Substitutions in a nanobody modelled against a Novosphingobium monooxygenase

The target was an antibiotic biosynthesis monooxygenase from Novosphingobium, possibly one domain of it: MTFAKQYVLTAAEDKVTDLKLALLALAIRVRSIPGASGVEVLQDRDDPANFLFIEHWDSAEAHQSGGKLLGKEAFAPIMGAIGAPPKAYSLDSLMD

The starting binder was a 112-residue nanobody (VHH): EVQLVESGGGLVQAGGSLRLSCVASGIGFIGIVMAWYRQPPGNERDWVATIFSEKAYYADSVKGRFTVSRDNAKNTLYLQMNSLEPEDTATYYCWDMLIDIWGQGTLVTVSS

Here is the predicted structure of the unmutated complex.
């Protein structure tokens, strides 16, 4: 059964563009990790400060191993752009 | 591989203080996004606090009373809990959000 990790992120005031760019850059990094099968970066049409970042992984183990390959530098632009704590969900992908 | 171990729980009277620790054991380190959750008896886990590198966020119910911090040299996440109330009684868990691992929890009981 494949694994998905969903993050909900809210941009700080005047940081919507910064967060968008940071998430797109992170998506490129995650897509290159062995075991990552896809990444979706979504912006809420009714609240442009609100984003979803959804990672698809071959397994939960692949996700745990892949997460360790990312350094603090990958997350620094995101940290500088969010205005609320990120929320995270660990999910089974039911349509795979 | 990475294990998170909470400690510092115990029995305390209302108005008292406790400091919880969460240590990455084995070959590991405290990650960039860490959180504290708590599970009151018979209830679901509730969010308490999140630390993202050096920025901290708190649930309204603990704001002003609890402080989350980290010591990267010791691979340790802390939760300082002051002005404890009986409603704070719960098992407290630390969580590494990015690699999705949980500790086994430490029980805090606040008596009136």

Residues are numbered sequentially along each chain, not by an antibody scheme. Nothing was assayed, so all structures and effects on binding are model predictions.

The site combined a largely hydrophobic patch, running from the target's helical F75, I78 and M79 into its loop at I82 to P86, with a more polar area around strand residues K5, Y7 and S90 and helical H63 and Q64. The binder's CDR2 covered the patch, flanked by I32 of CDR1 and framework W47, while CDR3 lay across the polar area.

The first design, V33I/L98Q, read as a probable gain in affinity over the start. In CDR3, L98 had packed against target Y7 and F75 and made a backbone hydrogen bond to H63, whereas Q98 made one to K5 instead. In CDR1, V33 had grazed target P86, and I33 grazed Y7. Binder M97 exchanged target Y7 for K87, and binder I99 settled against target Q64. CDR3 may have found a better seat, but neither substitution could be credited alone. Both were carried forward in the running best.

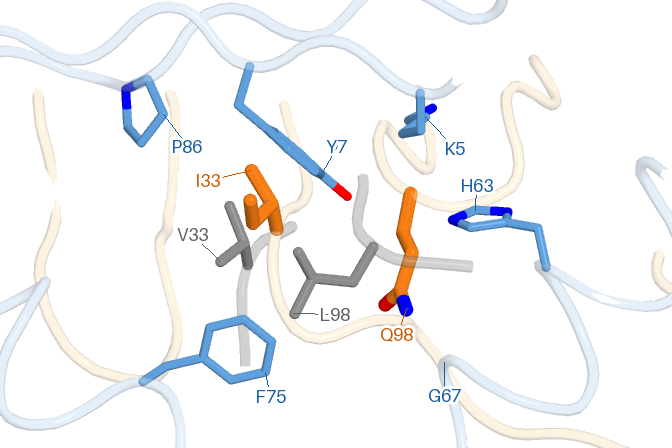
L98Q and V33I with target K5, Y7, H63, G67, F75 and P86, showing old side chains in gray, new ones in orange and target residues in blue. In every panel, a dashed line is a polar contact in that particular model; only those that persist from model to model count as bonds in the text.

Y57F/D100T amounted to a predicted setback. Y57 in CDR2 had rested on target A84 and P85, and D100 in CDR3 had by then only brushed target K5 and S90. The design removed a hydroxyl from one and a charge from the other, but it could not be placed reliably on the target, so their effects remained unresolved.

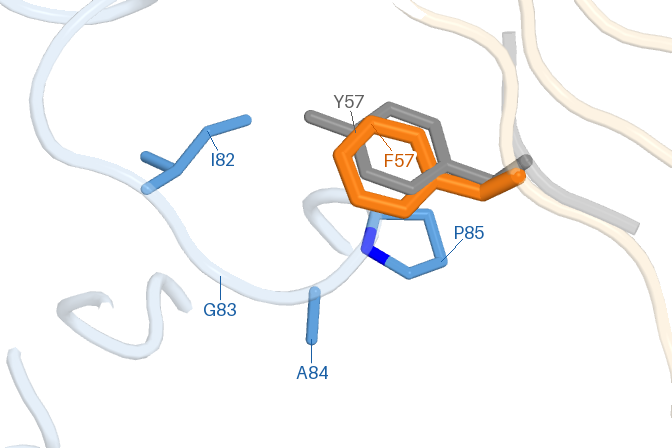
Y57F with target I82, G83, A84 and P85.

I30L left predicted binding about as it was. Neither isoleucine nor leucine at this CDR1 position touched the target consistently, which probably made the difference in branching unimportant. I30 was kept.

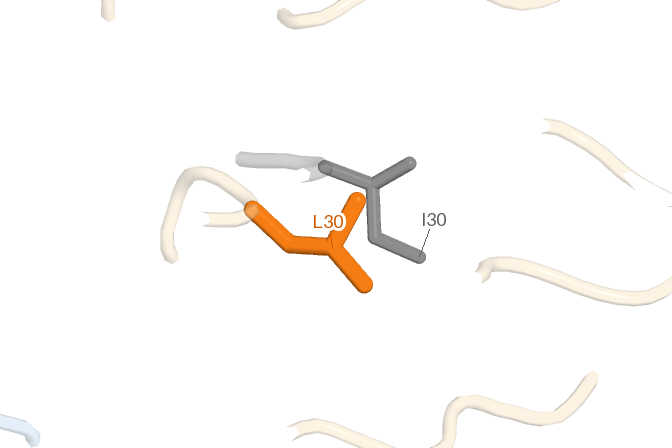
I30L, with no target residue close enough to be drawn.

The reading for S53E/E54Y was a probable loss in affinity. In CDR2, S53 had packed on target M79, and E54 had formed a salt bridge with target K72. The new E53 took over that bridge, while Y54 found no stable partner. Binder I101 reached target Q64, but binder T50 and M97 lost target P85 and K87, respectively. Moving the charge by one position may have pulled the binder out of its earlier fit.

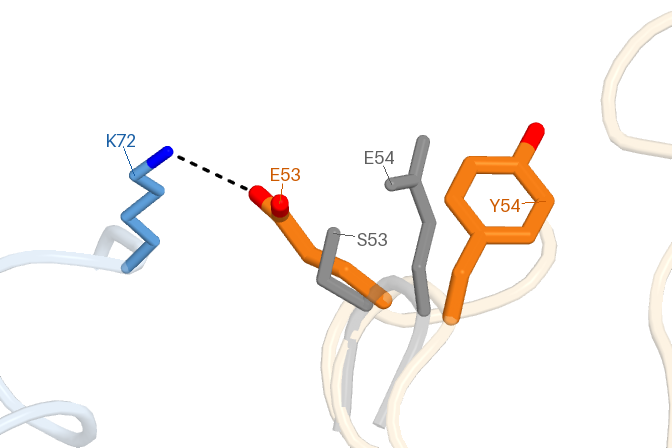
S53E and E54Y with target K72, the old binder laid onto the new pose.

E54Q/W95A came out as a setback in the model. It neutralized the binder glutamate paired with target K72 and removed a large CDR3 ring that had only skimmed target A88. Lost charge attraction or weaker support within the nanobody could have contributed, but no dependable pose emerged to distinguish them.

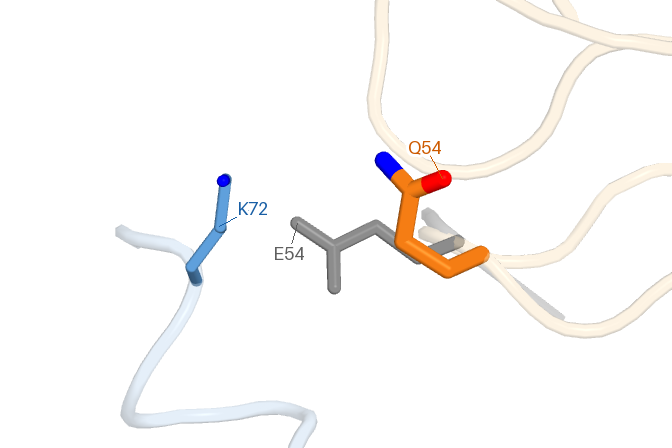
E54Q with target K72.

F52Y/Y57W reduced predicted binding. F52 in CDR2 had sat among target F75, I78, M79, I82 and P86, and binder Y57 had covered target A84 and P85. A hydroxyl in the first setting could be costly to bury, and an indole in the second could be awkward to fit. The pose was uncertain, and neither idea could be checked.

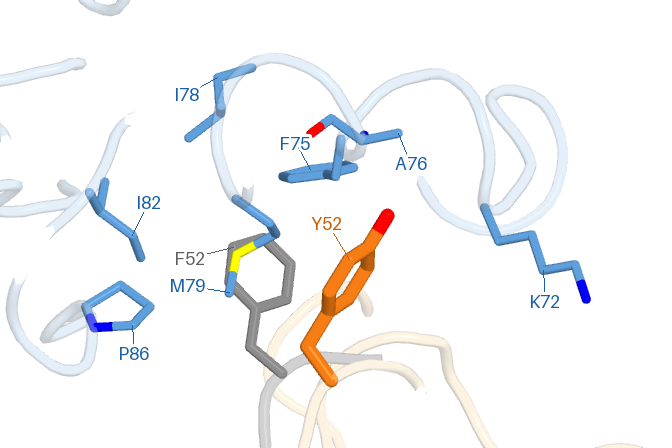
F52Y with target K72, F75, A76, I78, M79, I82 and P86.

I33V/M97L read as a large probable loss in affinity. Binder I33 had touched target Y7 only lightly, whereas M97 in CDR3 had packed on target K87 and A88 and made a backbone hydrogen bond to K5. Branched leucine might fit these strands less well than flexible methionine, but the pose was unresolved and the return to V33 could also have mattered.

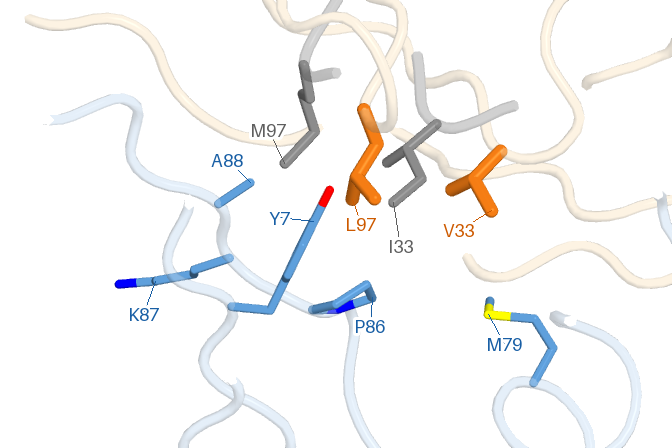
M97L and I33V with target Y7, M79, P86, K87 and A88.

Y57S was a large predicted setback. Serine kept a hydroxyl but lacked the ring that had lain against target A84 and P85. Although the model gave no reliable pose, this single substitution suggested that the loop needed a broad nonpolar surface opposite it, as in the common stacking of aromatic rings on proline.

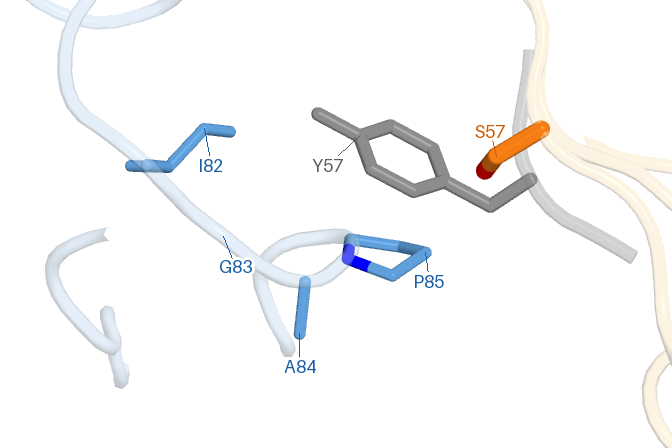
Y57S with target I82, G83, A84 and P85.

I99F boosted predicted binding. Both side chains at this CDR3 position packed on target Q64, and the flat ring may have covered the helix surface better. Elsewhere, binder I33 gained target P86 and binder S53 lost target M79, so a small change in seating could also have contributed. F99 joined I33 and Q98 in the running best.

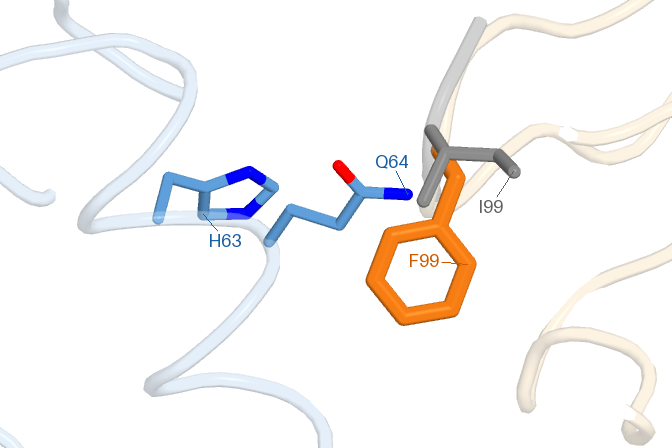
I99F with target H63 and Q64.

For I32E, the prediction was probably no real difference. I32 in CDR1 had packed on target F75. Glutamate kept that contact, reached G71 and K72, and hydrogen-bonded to the K72 backbone, while binder Q98 also met target F75. The cost of stripping water from a carboxylate may have offset these additions. I32 was retained.

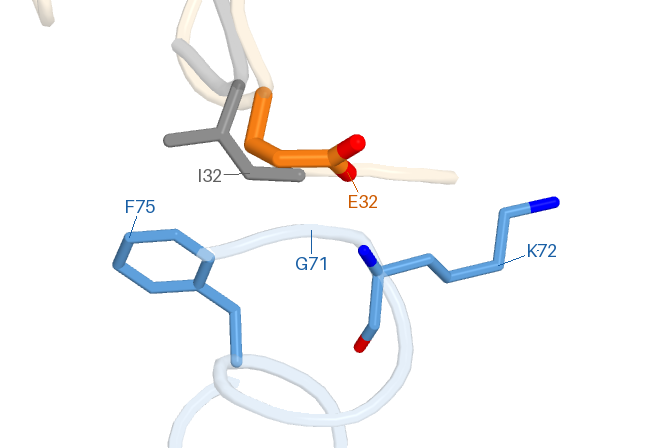
I32E with target G71, K72 and F75.

F99Y was a neutral change in the model. Tyrosine packed on target Q64 as phenylalanine had, suggesting that the ring provided the useful surface and the hydroxyl was simply tolerated. The running best kept F99.

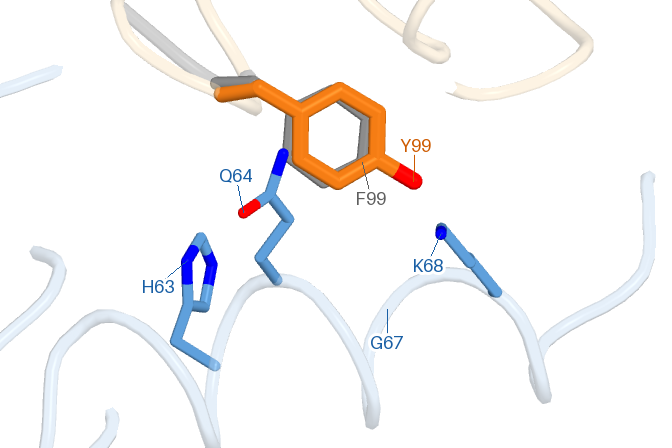
F99Y with target H63, Q64, G67 and K68.

E54Q, made alone, lowered predicted binding. The salt bridge from binder E54 to target K72 disappeared, and glutamine held no consistent contact. Binder M97 gained target P86, but binder F29 and I33 lost target K68 and Y7, respectively. Because glutamine is close to glutamate in size, the loss pointed to the charge, in keeping with both earlier designs that replaced E54.

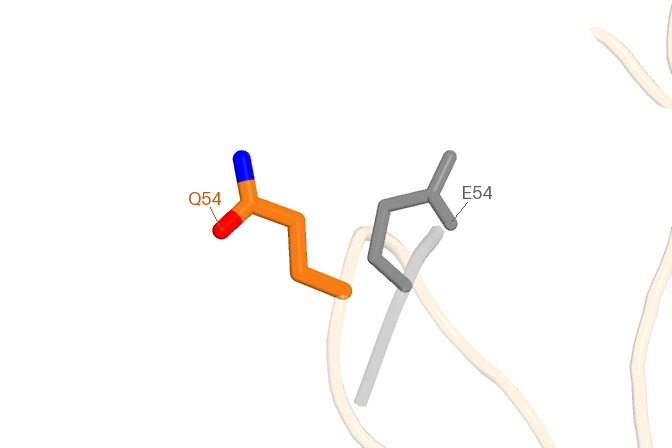
E54Q, with the old binder laid onto the new pose and no target residue close enough to be drawn.

T50E read as a probable loss in affinity. Both residues at this CDR2 position packed on target P85, but proline offers a carboxylate no compensating charge. The surrounding contacts also shifted. Binder F29 lost target K68, and I33 lost target Y7 and P86, while M97 gained target P86, Q98 bonded to the target's G67 backbone and F99 met target K68. The longer, charged side chain may have nudged the binder toward CDR3 contacts at the expense of CDR1.

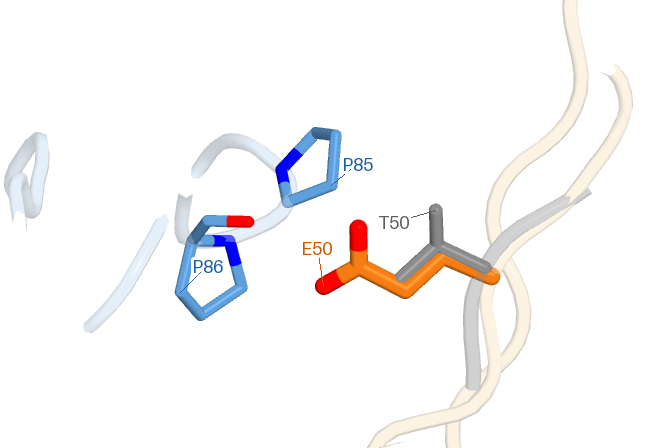
T50E with target P85 and P86.

I32L/F52Y amounted to a large predicted setback, with no trustworthy pose. Binder I32 and F52 had both packed on target F75, with F52 also contacting the hydrophobic residues around it. Position 32 had tolerated glutamate, and both designs containing Y52 had fared poorly, so the added hydroxyl was the likelier cause, although it was never tested alone.

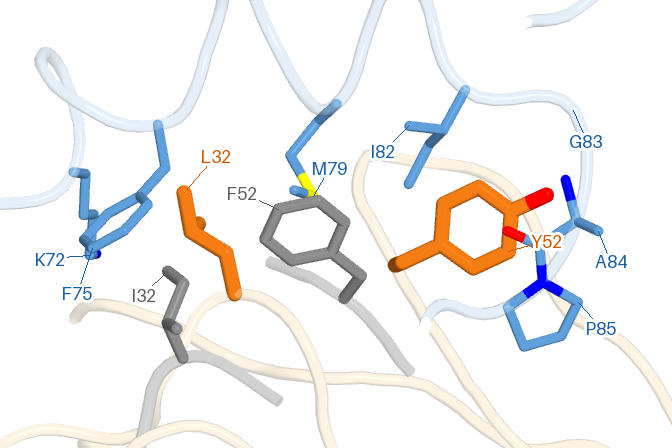
F52Y and I32L with target K72, F75, M79, I82, G83, A84 and P85.

Y57F, made alone, greatly boosted predicted binding. Binder Y57 had packed on target A84 and P85, and F57 extended that contact to I82 and G83. Without the hydroxyl, the ring could apparently lie closer along this nonpolar loop. The result cast suspicion on D100T in the earlier pairing, although that design had also lacked F99. F57 was carried into the running best.

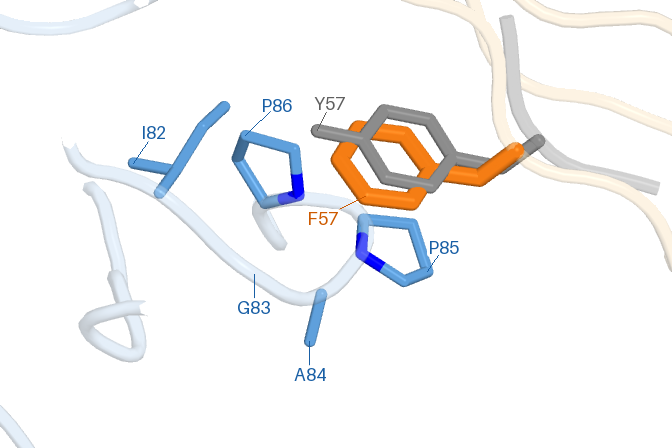
Y57F with target I82, G83, A84, P85 and P86.

The reading for F52W was a large probable loss in affinity. Tryptophan kept the contacts of binder F52 with target F75, I78, M79, I82 and P86, and also reached L9. However, binder I33 lost target P86 and binder T50 lost target P85. The larger ring may have propped its neighbors away from the prolines. Together with the tyrosine designs, this suggested a pocket closely matched to phenylalanine.

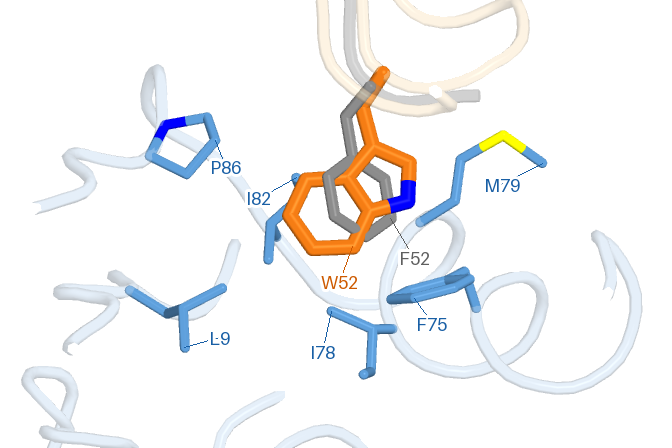
F52W with target L9, F75, I78, M79, I82 and P86.

D100N was a predicted setback. In the running best, binder D100 packed on and hydrogen-bonded to target S90, whereas asparagine only grazed S90 and K5. Binder M97 gained target P86 and Q98 bonded to the target's G67 backbone, but F29 lost target K68 and I33 lost target Y7 and P86. A carboxylate probably accepted the serine's hydrogen bond better and suited the nearby lysine, which would also fit the earlier result with threonine.

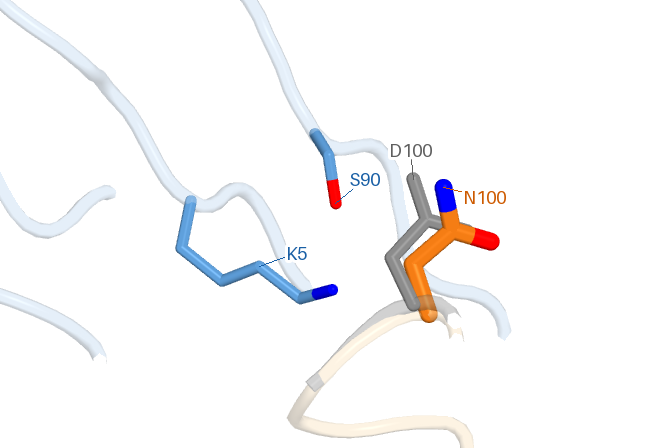
D100N with target K5 and S90.

The best design overall carried V33I/Y57F/L98Q/I99F and was predicted to bind far better than the start, with a confidently modelled interface. Its sequence was: EVQLVESGGGLVQAGGSLRLSCVASGIGFIGIIMAWYRQPPGNERDWVATIFSEKAFYADSVKGRFTVSRDNAKNTLYLQMNSLEPEDTATYYCWDMQFDIWGQGTLVTVSS

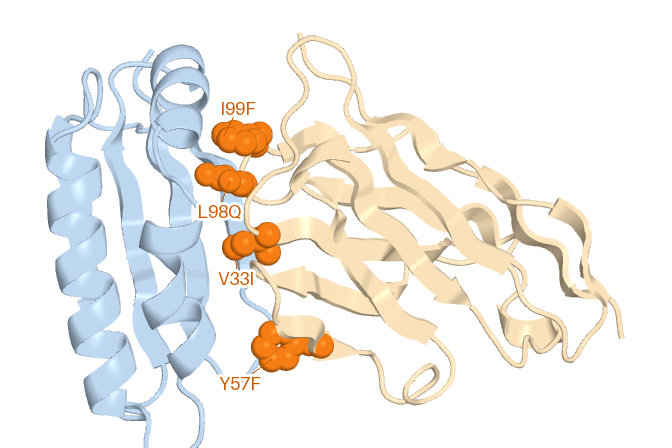
The whole final complex, with the target in pale blue, the binder in pale orange and side chains that differ from the start as orange spheres.

For this target, the predictions favored two phenylalanines in CDR2, with F52 among target F75, I78, M79, I82 and P86, and F57 along the target loop from I82 to P85. Binder W47 and T50 supported them on target P85. In CDR3, the favored arrangement had M97 and Q98 bonded through the backbone to target K5, a phenylalanine or tyrosine at 99 against target Q64, and aspartate at 100 beside target S90. Binder I33 and Q98 were favored as a pair. Glutamate was preferred at binder position 54, although in the final model it packed on target M79 and its earlier bridge to K72 was not evident. Binder positions 30 and 32 tolerated leucine and glutamate, respectively.

The predictions argued against enlarging binder F52 and, less directly, against adding a hydroxyl to it or combining V33 with L97. They also disfavored serine at 57, glutamate at 50 and removal of the charge at 54 or 100. Additional contacts alone did not ensure a predicted gain, and close fit on the hydrophobic patch appeared to matter more than side-chain size.